Designing a minibinder for the flagellar protein FlgN

The surface that this binder covers on the bacterial flagellar protein FlgN is broad and mostly helical, with nonpolar stretches of leucine, methionine and alanine set among polar and charged side chains. The binder is a 78-residue minibinder that lays two helices against it.

Target sequence: MNPSTTMMKMNKASDGRGPLDADRLDELLGRLEDEHAVLLGLAHEHKAALTEANVESLKRITMQTSEVLMRIARIERERQALIARQGQPIDTLDQLLDRFGADDRERIAQRRTRLRELIERVRDEQLAVKQASEQLANHMKGLMKQVSASLSHAGTYSRGGTVDTGRSQVVSGLDTVQ

Starting binder sequence: SEAEEDEKELEEAQEEQEEEIKEKTEDIVETAKEAEESVSGSELNKLVAAIAVVGLTAILSLAVGFYQALASIILKRL

Computed backbone of the complex, before any changes:
Amino acid sequence: MNPSTTMMKMNKASDGRGPLDADRLDELLGRLEDEHAVLLGLAHEHKAALTEANVESLKRITMQTSEVLMRIARIERERQALIARQGQPIDTLDQLLDRFGADDRERIAQRRTRLRELIERVRDEQLAVKQASEQLANHMKGLMKQVSASLSHAGTYSRGGTVDTGRSQVVSGLDTVQ
Amino acid sequence: SEAEEDEKELEEAQEEQEEEIKEKTEDIVETAKEAEESVSGSELNKLVAAIAVVGLTAILSLAVGFYQALASIILKRL
């Protein structure tokens, strides 16, 4: 019996699969990666829809973005639950990597690197989309005020003397959507 | 554990976000209905579009804020 060969095999088996399932963790990180890739695509579509002022596309993309965010939150809750079930004092993936066998450590570390990069790209693109949307919204608020002013002027002409409180309620409602 | 607290924090944040989006969506629909009752013709089309854009921007702002918090939680455990 070669003690060196036997010792290496036994060490791998005892380290890699114990209290934390590397395959399950890798699956959850992969799902997070996939959903972040969808978010990035939606951000690009959102920019295009803003340029065209295509309201139906903006509505669809905004709803789809919210749905993806809810899925990401669920996946992350599953990941945190997985970590918590291990009864471990470990709070980060870095701390967990030392507990895996070499092959599992490498593939999960690569997932971490890709996901970290994707998250930062999504953060940047989401802020850019938000800023562009706010610029369009500010323009639209100006149009809403022009329309309200036109209605108030027309109503004054039609009825004489007094301001129509119904018009005031519509304007107030438009402001509170913000 | 800290992971258990983060799981609960995410669940609470998700529930709050869903409620805020629902509320904002209802406000958009209600305001658009009120505008339809008060305005006619091509001015109505402009007003409804403007209401939609302003409302959708509010929902987007909530979503981006929620994602910034969610990303921080994810990154903490990477």

All structures and effects on binding here are computed from a prediction of the interface, and none is measured. Each trial edits the best binder so far, called the parent sequence, and is compared with it.

1. What does E2→D do at the start of the binder's first helix? It is predicted to leave binding about the same. Binder E2 lies near the like charge of target D91, while the shorter aspartate has no stable contact. Binder A3 and E4 also lose their packing in the target's I83 and A84 patch, which may offset any relief from repulsion. The edit is not kept.

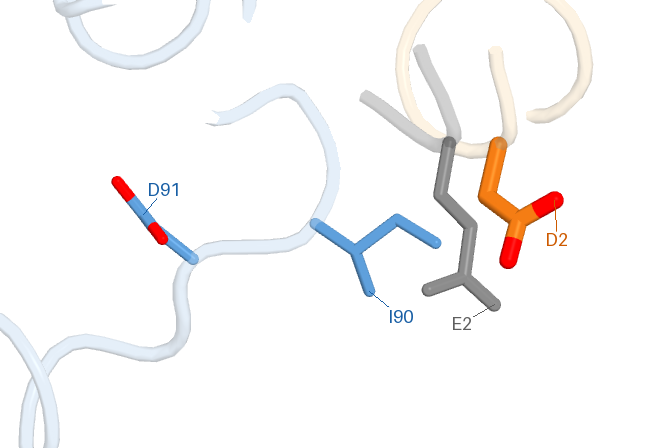
E2→D near target I90 and D91, with the old side chain gray, the new one orange and target residues blue. Here and below, any dashes link polar atoms that lie close in one sampled model; the discussion ignores those that don't recur across predictions.

2. How does Q14→E, further along the first helix, fare? Predicted binding hardly moves, and the parent sequence stays. The glutamine hydrogen-bonds to target R77 and the backbone of target M70. Glutamate still rests against M70 and forms a salt bridge with R77, but cannot donate the backbone hydrogen bond, so the trade may be roughly even.

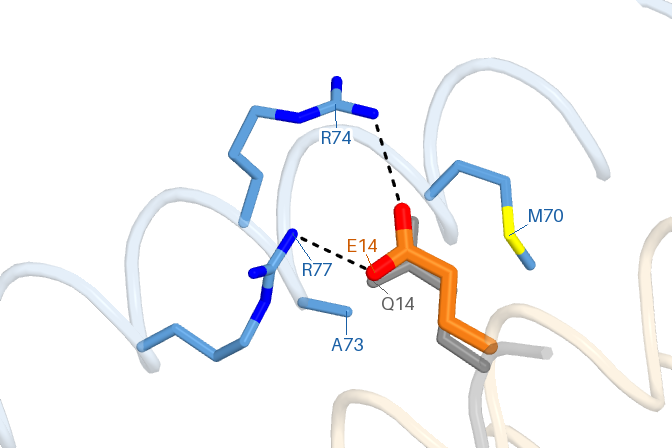
Q14→E with target M70, A73, R74 and R77.

3. What follows from T57→S in the second helix? Binding is predicted to hold steady. Threonine hydrogen-bonds to the side chain and backbone of target S133 and lies against S133, E134 and A137. Serine, lacking the methyl group, retains only the side-chain bond, which suggests that the hydroxyl matters more than the packing. T57 stays.

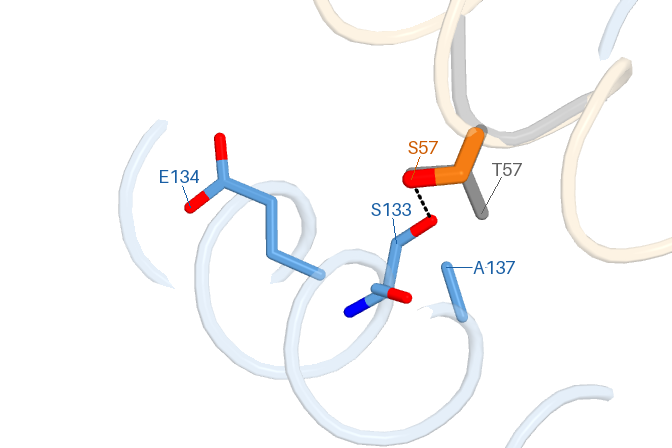
T57→S beside target S133, E134 and A137.

4. What happens when A49→Y puts a large ring on the second helix? The prediction is essentially unchanged, so the edit is dropped. Alanine only grazes target V55, whereas tyrosine reaches target A53, V55 and M140 and hydrogen-bonds to the A53 backbone. Binder F66 loses contact with target A73, but the contacts do not clearly explain the lack of gain.

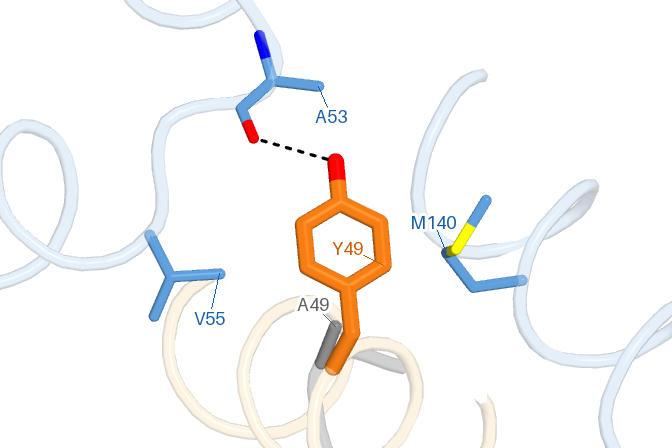
A49→Y with target A53, V55 and M140.

5. How do E7→M in the first helix and T57→S in the second act together? They are predicted to diminish binding, and neither is kept. Binder position 7 shifts from target R77 and A81 to E76, R77 and Q80. The serine keeps its hydrogen bonds to target S133 but leaves E134 and A137, and binder A3 and E4 lose their packing. Since T57→S alone is neutral, the cost probably involves the methionine or the combination.

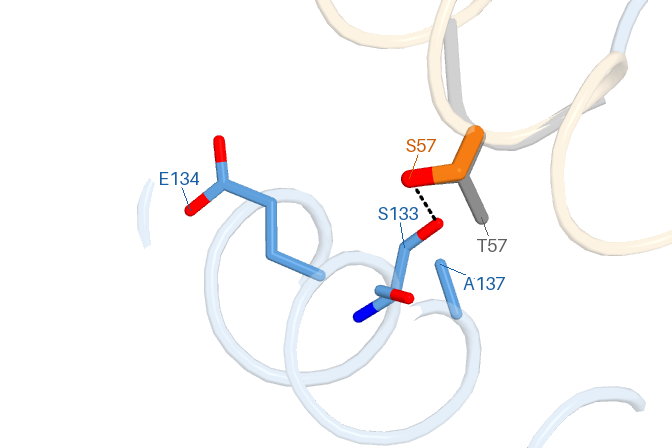
T57→S, one edit of the pair, with target S133, E134 and A137.

6. What about Q14→V in the first helix with A50→W in the second? This pair is predicted to diminish binding and is discarded. Valine gives up the glutamine's hydrogen bonds to target M70 and R77 and finds no lasting contact. Tryptophan keeps the alanine's contact with target M140 but swaps M144 for A53. Lost polar bonds, added bulk or both could be responsible.

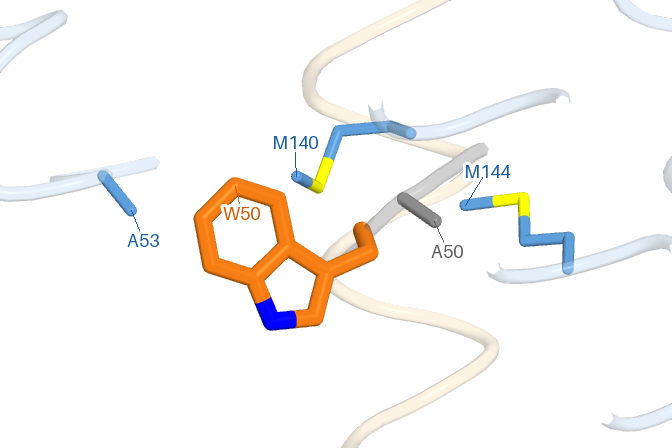
A50→W among target A53, M140 and M144.

7. What is the effect of L75→M near the end of the second helix? No real change in binding is predicted. Both side chains lie against target R116 and I119, so this spot seems to accept either medium-sized nonpolar residue. The parent sequence keeps leucine.

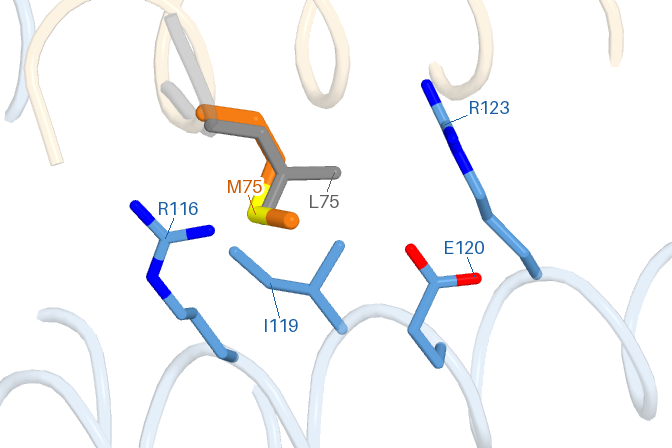
L75→M with target R116, I119, E120 and R123.

8. What comes of exchanging aromatic rings with Y67→W in the second helix? The edit is predicted to diminish binding. Tyrosine sits among target H36, L39, L69, V122 and R123 and hydrogen-bonds to H36. Tryptophan keeps all of this and adds target I119, so the local contacts do not explain the result. The larger ring may shift the binder, since its A3, E4 and T31 each lose some packing. Y67 stays.

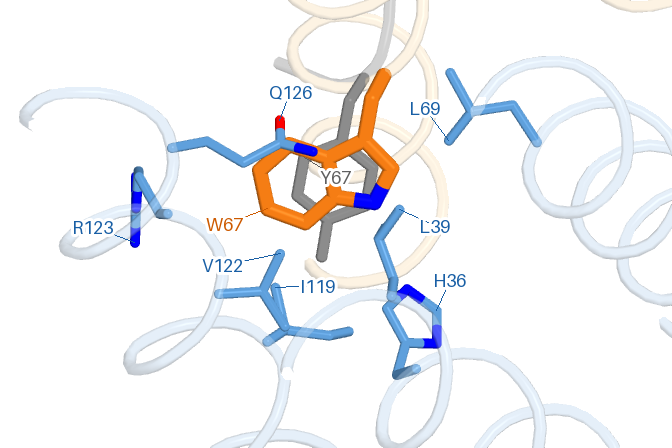
Y67→W among target H36, L39, L69, I119, V122, R123 and Q126.

9. How does A49→M, a flexible side chain on the second helix, perform? Predicted binding stays level, and alanine remains. Methionine turns a slight touch on target V55 into packing against V55 and M140. As with tyrosine, extra contact from this position brings no evident benefit.

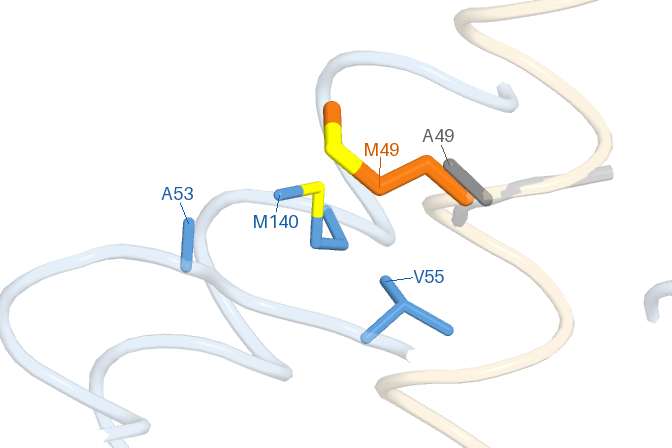
A49→M near target A53, V55 and M140.

10. What does removing a charge from the first helix with E2→A do? It is predicted to make little difference and is not kept. Alanine ends the like-charge pairing with target D91 and scarcely reaches that residue. As with aspartate, binder A3 and E4 lose their packing, which may cancel any benefit.

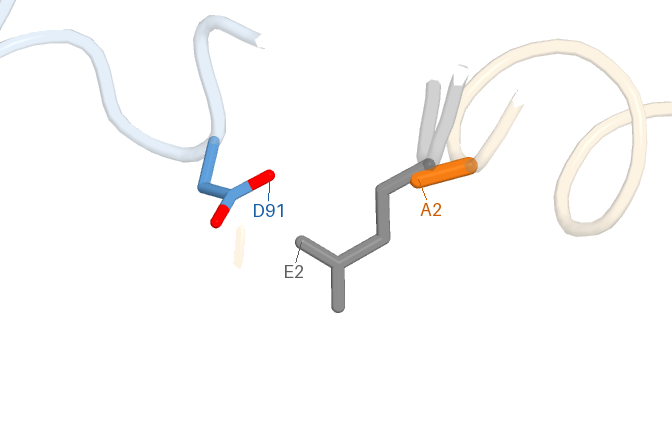
E2→A beside target D91.

11. What results from Q17→F in the first helix? This edit is predicted to boost binding. Glutamine contacts only target M70, while phenylalanine spreads across S66, L69 and M70. A nonpolar ring plausibly suits this leucine and methionine patch better than an amide does, even though binder E4, Q14 and A71 lose some packing. F17 joins the parent sequence.

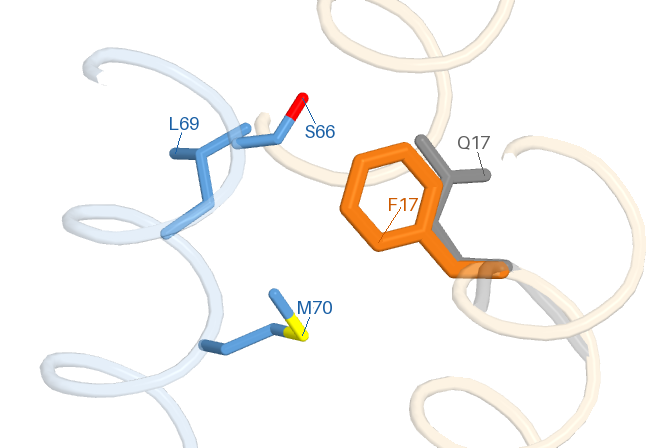
Q17→F with target S66, L69 and M70.

12. How does E7→M in the first helix fare alone? Binding is predicted to stay much the same, so E7 remains. In this parent sequence the glutamate rests on target R77, and methionine extends to E76 and Q80 as well. Binder L10 meanwhile loses target E76 and R77, so the methionine may simply take over its neighbor's role.

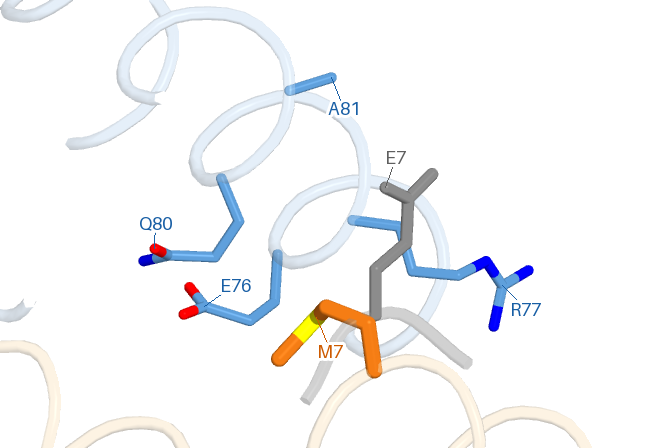
E7→M with target E76, R77, Q80 and A81.

13. What do D6→A in the first helix and A63→Q in the second do together? They are predicted to boost binding, and both enter the parent sequence. Binder A6 settles against target Q80, which the aspartate only brushes. Binder A63 hardly reaches target L69, whereas glutamine lies against T65 and L69 and hydrogen-bonds to S66 and the T62 backbone. The backbone of binder E2 and A3 also gains hydrogen bonds to target D91. An amide seems well suited to the hydroxyl-rich patch, but neither edit is tested alone, so the credit cannot be divided.

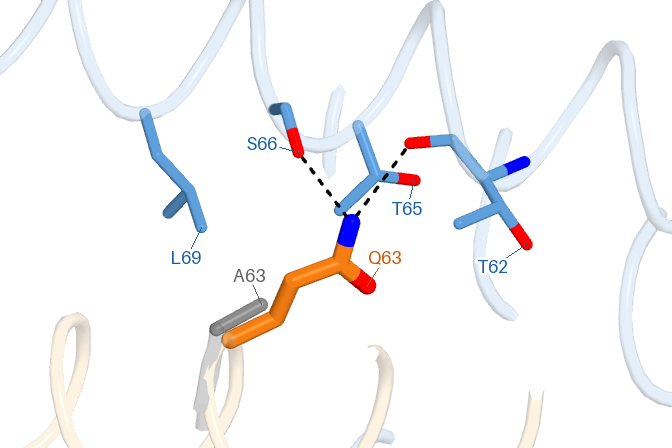
A63→Q with target T62, T65, S66 and L69.

14. What happens with S1→T and A3→Q at the binder's N terminus? The pair is predicted to diminish binding and is set aside. Serine skims target Q88 and D91, and threonine holds no stable contact. Binder A3 nestles against target I83 and A84, while glutamine keeps only A84. The backbone bonds from binder positions 2 and 3 to target D91 also disappear. A larger residue at position 3 may unseat the helix tip, though the edits are not separated.

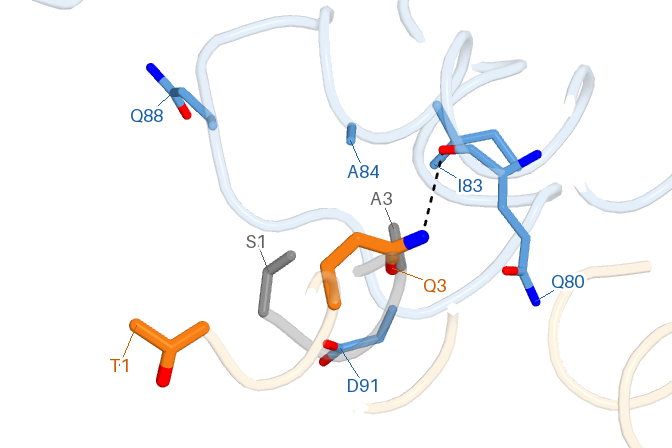
S1→T and A3→Q near target Q80, I83, A84, Q88 and D91.

15. How do E34→Y in the first helix and E43→T in the second fare? Predicted binding is about equal to that of the parent sequence, and neither is kept. Tyrosine, like the glutamate before it, only grazes the target around Q169 and V170. Threonine firms up a marginal contact with target V147. Both positions appear peripheral.

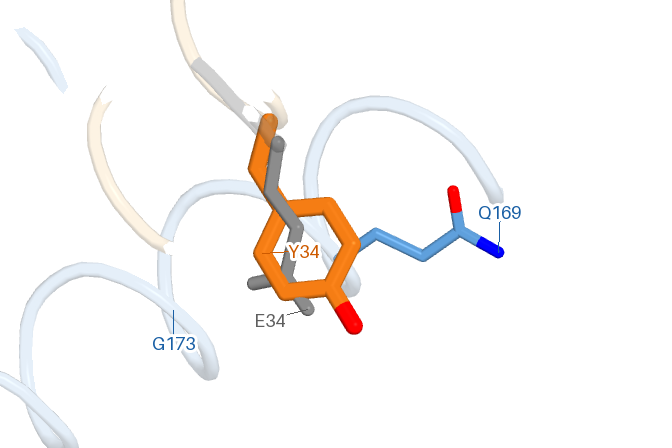
E34→Y near target Q169 and G173.

The best design is the one from trial 13, carrying D6→A, Q17→F and A63→Q. It is predicted to bind far better than the starting design, and its interface is modelled with confidence.

Final binder sequence: SEAEEAEKELEEAQEEFEEEIKEKTEDIVETAKEAEESVSGSELNKLVAAIAVVGLTAILSLQVGFYQALASIILKRL

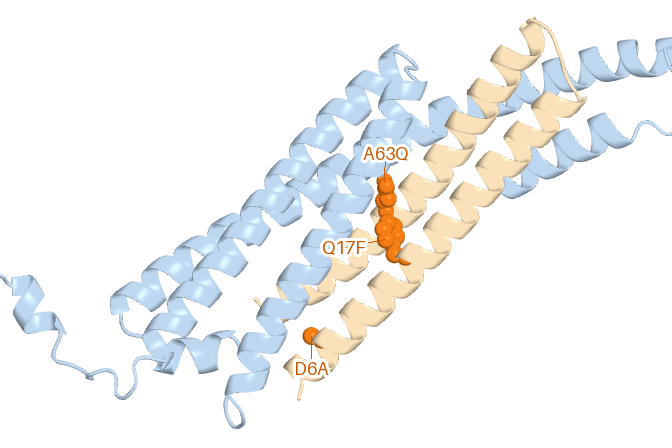
The final complex, with the target pale blue, the binder pale orange and the side chains changed by D6→A, Q17→F and A63→Q as orange spheres.

The predictions favor a binder whose second helix carries most of the interface with nonpolar side chains. Binder L47, A50, V53 and V54 cover the target around M140 and M144, binder L56 and L60 meet target L58 and V129, and binder L70, I74, L75 and L78 reach target I72, I119 and L115. Polar groups belong where they have partners: a hydroxyl at binder position 57 for target S133, and tyrosine at 67 for target H36. Glutamine at 63, facing target T62 and S66, is favored together with alanine at 6.

On the first helix, the predictions favor phenylalanine at 17 beside target M70, and appear to prefer a polar partner for target R77 at 14 and a small residue at 3. Larger side chains at 49 and removal of the charge at 2 bring no predicted gain. The changes to avoid are tryptophan at 67 and the pairs Q14→V with A50→W, E7→M with T57→S, and S1→T with A3→Q.